Refining a minibinder against an FdtA/QdtA family cupin

The starting design is an 88-residue minibinder that lays its second strand along a strand of the target and rests its second helix on the neighboring surface. The target is an FdtA/QdtA family cupin domain-containing protein from Sphingobacteriaceae, possibly just one domain of it. All structures and effects on binding here come from computer prediction, not measurement.

Target sequence: MAYIIELDQHADRRGVLTAIDNVLPFDIKRIYYIQDVGDAENRGGHRHFESIEAVVCLNGSLIAHVVSPKEDKEYQLSGSYQCLVLLPGDWHEFYSFSPNAILIGLSSTNYDKTDYATEPLTAMAE

Starting binder: GRSRRERLSMDDETFTERARELIEEAVRHGQEITIDFDENEDGSARIKFIVEDPDDEEPDEYEITDVDPSDVSEFLNLLIAALLRRAR

Here is the predicted structure of the unmutated complex.
Amino acid sequence: MAYIIELDQHADRRGVLTAIDNVLPFDIKRIYYIQDVGDAENRGGHRHFESIEAVVCLNGSLIAHVVSPKEDKEYQLSGSYQCLVLLPGDWHEFYSFSPNAILIGLSSTNYDKTDYATEPLTAMAE
Amino acid sequence: GRSRRERLSMDDETFTERARELIEEAVRHGQEITIDFDENEDGSARIKFIVEDPDDEEPDEYEITDVDPSDVSEFLNLLIAALLRRAR
């Protein structure tokens, strides 16, 4: 469900976001950032009903934990050239931020409280 | 037309520099920014900055109208640059 896009190393010279925008499967409607996260803190902890998101670790490192009916996987984001795409239904949580870590999030929709669900979808409902 | 939230009114064409200053100050102060993009019927963009301050119960909203959609990536890169400068 979730997947990594490898970004062009020239992003710094032509703008990181221009490189990201050229490869995203959606038009960007919302941007947010996460920084100054304590070593015991988690961020996220939700999935979206409609939004597609992309996240990039601009500096430092962090772990993105993704849970969906088809996977339960941790992604190590430690390079500014990896873009993690999160699809609707991909529950995600971010943790283990290094002290200087910066995560930027890009969304296909404007902010909407009703687009959030706090529990992951369980695998293979039977 | 002008929005009632035109506190970002600029007297010259250095709009990009003013937007950079706003983003850099919000990032420096640890304020949360949500940047929403809407498109008008004529293809121009409207950009809304929502800046939340934990000591203020109402968020400050700044709106810029009649933005060329090609300038959206430039705003986002300014945010990235500000975040990277703070991390150094």
């Amino acid at each position: 469900m979730a997947y990594i896009i490898e970004l062009d190393q020239h992003a710094d010279r032509r703008g990181v976001l221009t490189a990201i925008d050229n490869v995203l499967p959606f038009d960007i409607k919302r941007i947010y950032y996460i920084q100054d996260v304590g070593d015991a803190e988690n961020r996220g902890g939700h999935r979206h009903f409609e939004s597609i998101e992309a996240v990039v670790c601009l500096n430092g490192s962090l772990i993105a934990h993704v849970v969906s009916p088809k996977e339960d996987k941790e992604y190590q984001l430690s390079g500014s050239y990896q873009c993690l795409v999160l699809l609707p239904g991909d529950w995600h949580e971010f943790y283990s931020f290094s002290p200087n870590a910066i995560l930027i999030g890009l969304s296909s929709t404007n902010y909407d409280k009703t687009d959030y669900a706090t529990e992951p979808l369980t695998a293979m409902a039977e | 037309g002008r929005s009632r939230r035109e506190r970002l009114s600029m007297d010259d064409e250095t709009f990009t520099e003013r937007a950079r200053e706003l983003i850099e100050e919000a990032v420096r102060h640890g304020q949360e920014i949500t940047i929403d993009f809407d498109e008008n019927e004529d293809g121009s963009a409207r950009i809304k900055f929502i800046v939340e301050d934990p000591d203020d119960e109402e968020p400050d909203e700044y709106e810029i109208t009649d933005v060329d959609p090609s300038d959206v990536s430039e705003f986002l890169n300014l945010l990235i640059a500000a975040l990277l400068r703070r991390a150094r």

On the binder's strand, I35 and F37 form backbone hydrogen bonds with target I31 and K29. From its helix, L76, L79, I80, L83 and L84 cover a largely hydrophobic patch that includes target L17, I31, Y33 and L58. Each trial mutates the best design so far, called the reference. Mutations always refer to binder residues.

With D36->E and I80->T applied in the first trial, binding is presumably enhanced. On the strand, D36 touched only target N110, while the longer glutamate also lies against R30 and hydrogen bonds to the backbone of Y111. On the helix, the smaller threonine keeps target L17 and L58 but gives up V16 and I104. The glutamate's reach is a plausible source of the gain, though the two changes are not tested separately. This design becomes the reference.

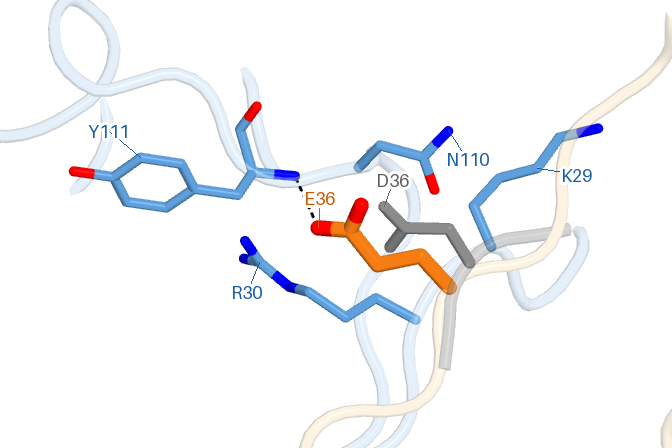
D36->E beside target K29, R30, N110 and Y111, with the old side chain in gray, the new one in orange and target residues in blue. The close-ups each come from a single predicted structure, whose polar contacts are dashed; a bond that most other predictions lack is treated as absent in the text.

The E32->D and L76->Q mutations compromise predicted affinity. The shorter acid at strand position 32 keeps the salt bridge to target R43. Glutamine still contacts target L17 and I31, but puts a polar amide against greasy side chains that probably suit leucine better. Binder Q31 also loses its hydrogen bond to target Y33. The reference stands.

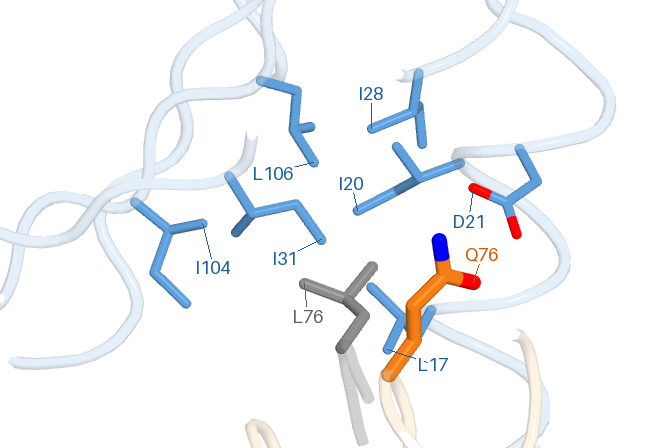
L76->Q among target residues including L17, I20, I28 and I31.

The combination of E32->A, E36->D and L79->Y presumably makes the binder far inferior to the reference. No reliable pose emerges, so only the old contacts offer clues. Alanine cannot form the salt bridge to target R43, aspartate shortens the side chain that reached Y111, and tyrosine adds bulk where L79 met target Y33. Any of these could contribute, and none is kept.

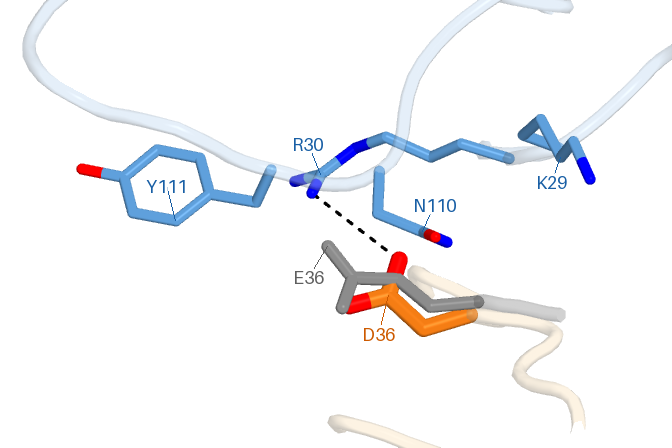
E36->D near target K29, R30, N110 and Y111.

Assuming the binder acquires E36->G, T80->I and R86->P, the complex is predicted to be much less stable. The model cannot place this variant with confidence. Isoleucine at 80 merely restores the starting residue, so suspicion falls on the others. Glycine removes the side chain that met target R30, N110 and Y111, and proline may distort the helix end near target Q35. The reference is unchanged.

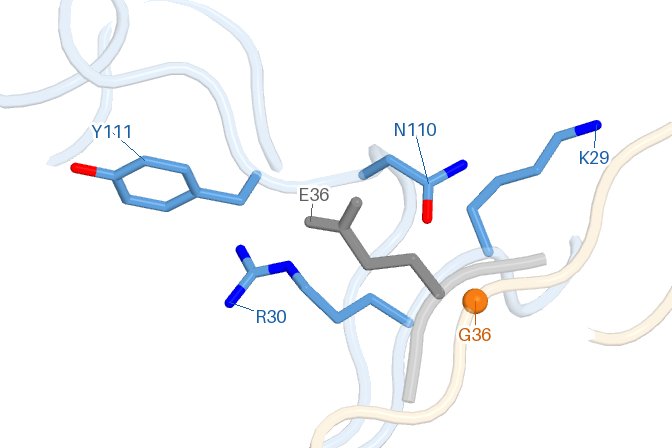
E36->G with target K29, R30, N110 and Y111.

With F37->Y and T80->F, the binder is expected to bind far less tightly, and its position on the target is uncertain. F37 lay against target K29 and I31, where an added hydroxyl may be hard to accommodate. Phenylalanine at 80 could crowd L17 and L58, being larger than either threonine or isoleucine. Both mutations are dropped.

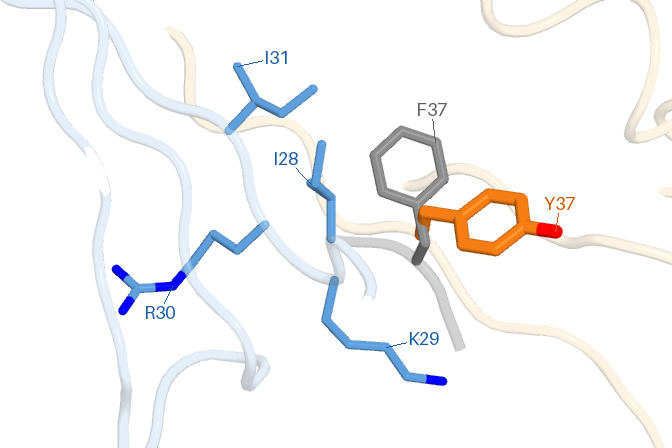
F37->Y next to target I28, K29, R30 and I31.

With the reference as the baseline, L76->W and R88->G keep predicted affinity about level. The tryptophan trades target L17 and I31 for I20, V56, I104 and L106, suggesting that this hydrophobic area can house a large nonpolar ring. Terminal R88 only grazed target N100, so glycine has little to lose. With no clear gain, the reference stays.

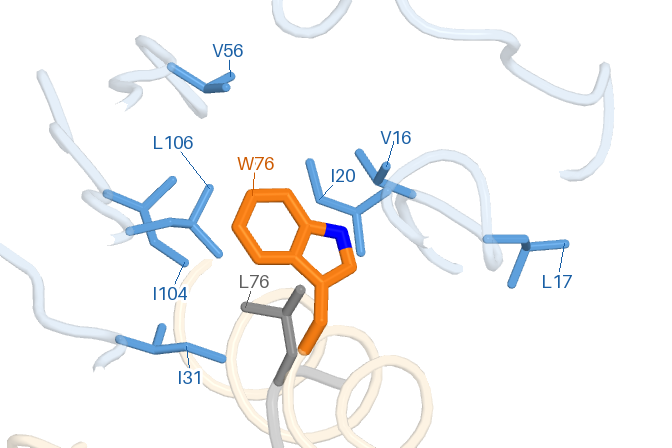
L76->W amid target L17, I20, I31, V56, I104 and L106.

With F37->I, P69->A and R86->K applied, binding is presumably maintained. Isoleucine keeps the backbone bond and packing with target K29, although it loses I31 and a hydrogen bond to N110. Helix position 69 has no lasting contact either way. Lysine at 86 forms a salt bridge with target D36, where arginine only brushed Q35. Gains and losses may cancel, and the set is not adopted.

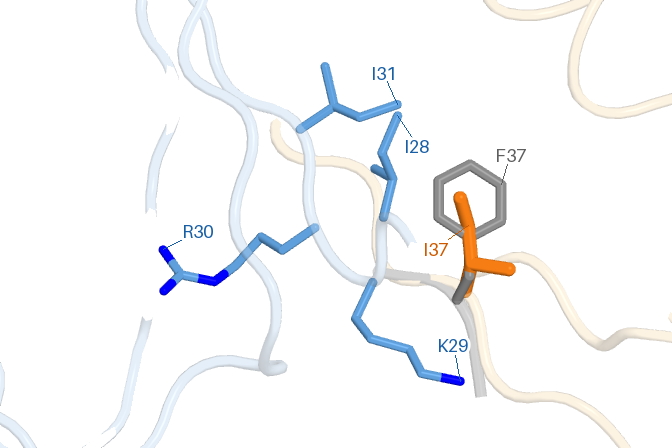
F37->I alongside target I28, K29, R30 and I31.

The E36->V and S73->K mutations weaken modelled affinity. Valine still touches target R30 and N110 but cannot hydrogen bond through its side chain to Y111, and binder F37 loses its bond to N110. On the helix, lysine turns a faint contact with target D21 into a salt bridge. That apparently does not make up for the losses along the strand, and the reference holds.

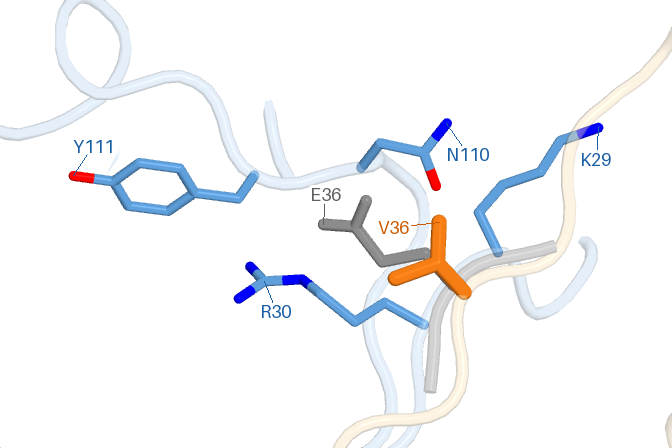
E36->V facing target K29, R30, N110 and Y111.

Together, Q31->K, E36->R and D38->N presumably leave the binder inferior to the reference. In the loop, lysine loses the hydrogen bond Q31 made to target Y33 and only skims that region. Arginine at 36 gives up the glutamate's packing and its Y111 bond, plausibly because it brings positive charge to target K29 and R30. Position 38 stays in marginal contact with N110. Nothing carries forward.

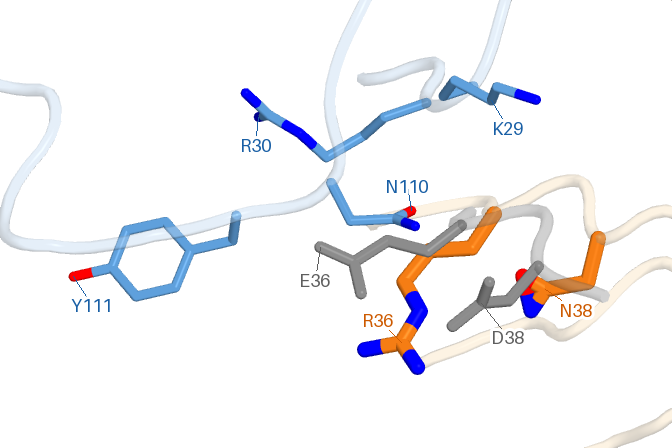
E36->R and D38->N near target K29, R30, N110 and Y111.

If the binder takes on L79->E and L84->P, the predicted complex is much less stable. No dependable pose is found. These helix leucines rested on target Y33 and L58, respectively. Glutamate would put a charge into that nonpolar contact, and proline would interrupt the helix's backbone hydrogen bonds. Either could explain the result, and both leucines are retained.

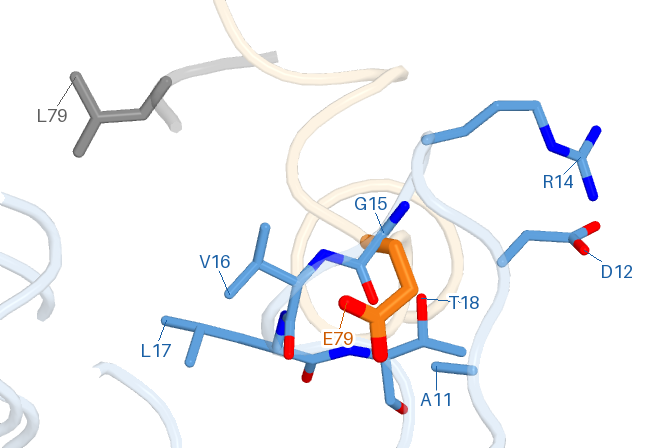
L79->E laid onto the earlier design's pose, with target A11, D12 and R14 through T18 drawn.

With G30->L, E36->R and N77->H, the binder is expected to bind much more weakly, with no trustworthy placement on the target. Loop residue G30 lay lightly against target Q35, and helix residue N77 against G15 and T18, so larger side chains might crowd both spots. Arginine at 36 again replaces an acid beside target R30. The causes cannot be separated, and the reference remains.

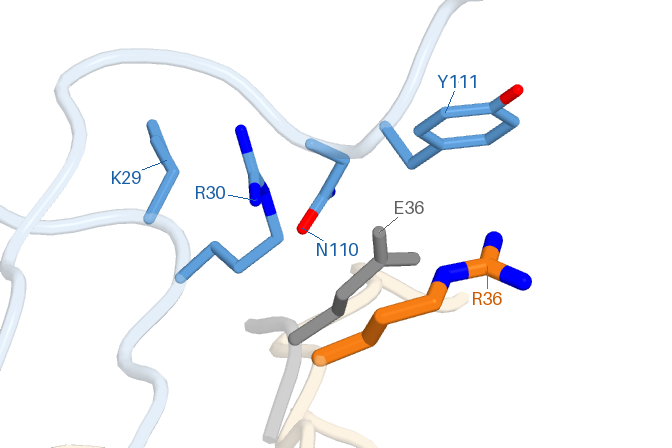
E36->R beside target K29, R30, N110 and Y111.

Relative to the reference, Q31->R and R86->H raise predicted affinity by a large margin. Q31 bonded to target Y33, whereas arginine pairs its backbone with Q35 and lies against D36. Binder G30 and I33 gain hydrogen bonds to target Q35 and Y33, extending the strand pairing, although some packing is lost elsewhere. Histidine at 86 only brushes Q35 and D36. The longer pairing is a likely explanation, and since lysine at 31 did not produce it in its own trial, charge alone may not suffice. This is the new reference.

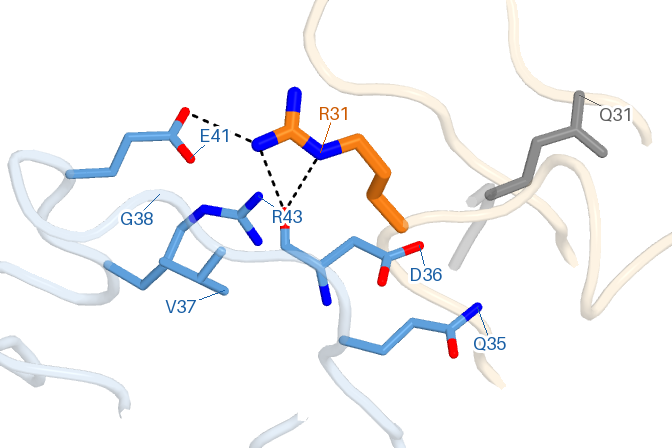
Q31->R near target Q35, D36, E41 and R43, with the old binder laid onto the new pose.

With M10->F, I33->G and I35->V applied, binding is presumably stronger. Loop position 10 makes no steady contact before or after. The smaller residues at 33 and 35 keep their backbone bonds to target Y33 and I31. Position 35 stops packing on Y33, and binder F49, from the third strand, now meets that ring. Trimming the side chains may make room for this arrangement. All three mutations carry forward.

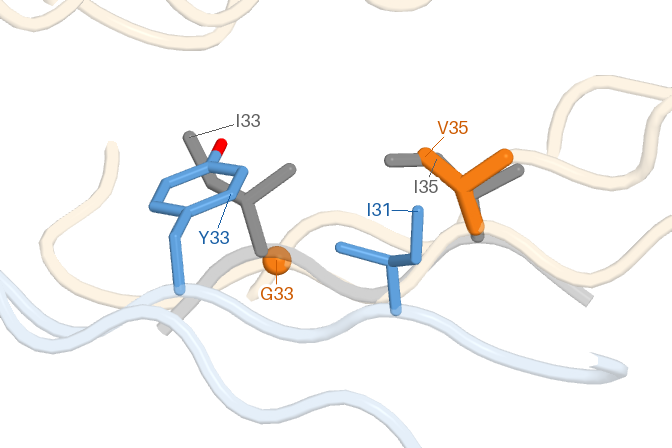
I35->V and I33->G with target I31 and Y33.

The G30->S, T34->A and F37->I mutations boost computed affinity. Serine preserves the loop's hydrogen bond to target Q35, and position 34 shifts its contact from R30 to Y32. Isoleucine gives up the phenylalanine's packing on I28, K29 and I31 but restores the backbone bond with K29, which the reference had lost. On the helix, binder N77 shifts its hydrogen bond from target R14 to T18, and T80 bonds to the R14 backbone. F37->I appeared earlier in a neutral trial, so any benefit may depend on its surroundings. This design becomes the reference.

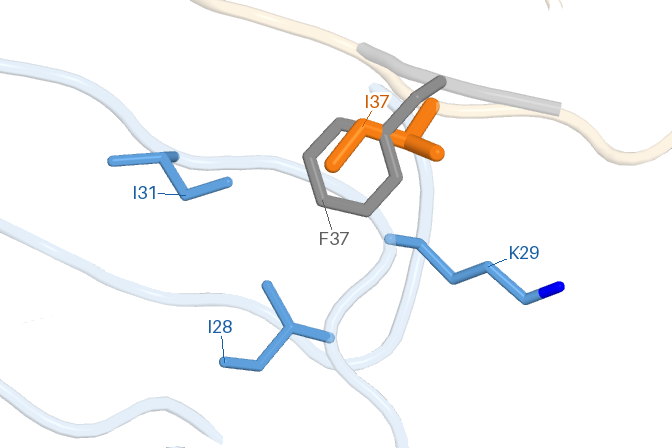
F37->I against target I28, K29 and I31.

In terms of binding, R46->N and A81->E presumably leave the binder on par with the reference. Position 46, on the third strand, has no lasting target contact. Glutamate at helix position 81 lies against target R14 as alanine did, but forms no salt bridge despite the opposite charges. Binder T80 and L84 lose contacts with R14. The reference is kept.

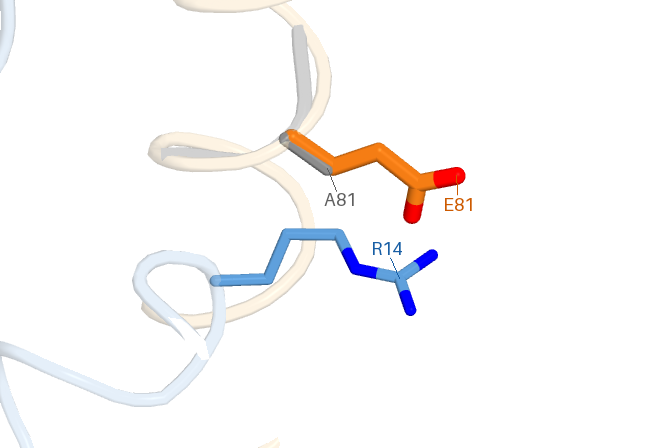
A81->E next to target R14.

Assuming the binder acquires E32->L and S73->Y, the modelled complex is less stable. Leucine loses the salt bridge to target R43 and most of the contact with I34, while binder R31 loses its own bridge to E41. Tyrosine at 73 gains packing on target I20, D21 and I28, where serine only grazed T18. The lost charge pairs probably outweigh the added surface, and neither mutation is kept.

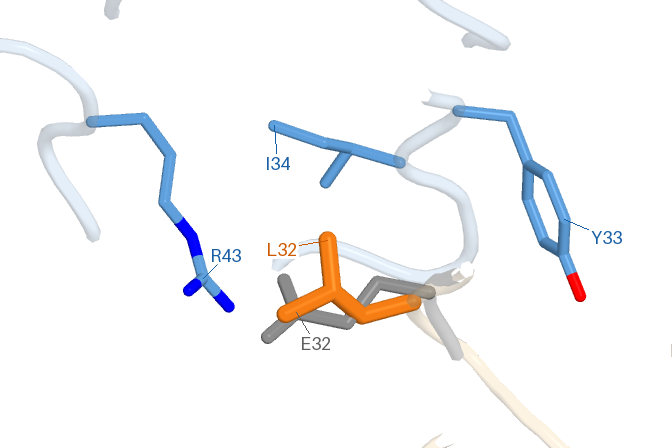
E32->L near target Y33, I34 and R43.

The best design overall is the one completed by G30->S, T34->A and F37->I. It also carries M10->F, Q31->R, I33->G, I35->V, D36->E, I80->T and R86->H. It is predicted to bind far better than the start, with a confidently modelled interface.

Final binder: GRSRRERLSFDDETFTERARELIEEAVRHSREGAVEIDENEDGSARIKFIVEDPDDEEPDEYEITDVDPSDVSEFLNLLTAALLRHAR

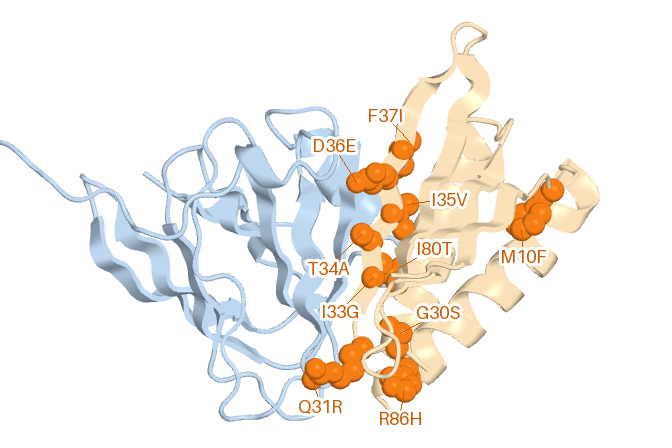
The whole final complex, with the target in pale blue, the binder in pale orange and side chains that differ from the start as orange spheres.

The predictions favor a binder that pairs its backbone along target K29, I31, Y33 and Q35, using binder positions 37, 35, 33 and 31. Modest side chains suit this strand: glycine at 33, alanine at 34, valine at 35 and isoleucine at 37. Around it they favor matched charges, with R31 facing target D36 and E41, E32 facing R43, and E36 reaching R30 and the Y111 backbone. Every trial replacing either glutamate fares worse, though always with other mutations present.

On the helix, the predictions favor nonpolar residues at 76, 79, 83 and 84 over target I31, Y33, L58 and I102, with F49 also covering Y33. Position 76 appears to tolerate tryptophan, while a small threonine at 80 and asparagine at 77 supply hydrogen bonds to R14 and T18. They argue against prolines late in this helix, polar residues at 76 or 79, aromatic bulk at 79 or 80, and positive charge at 36. A new contact at 73 does not appear to repay the loss of either glutamate.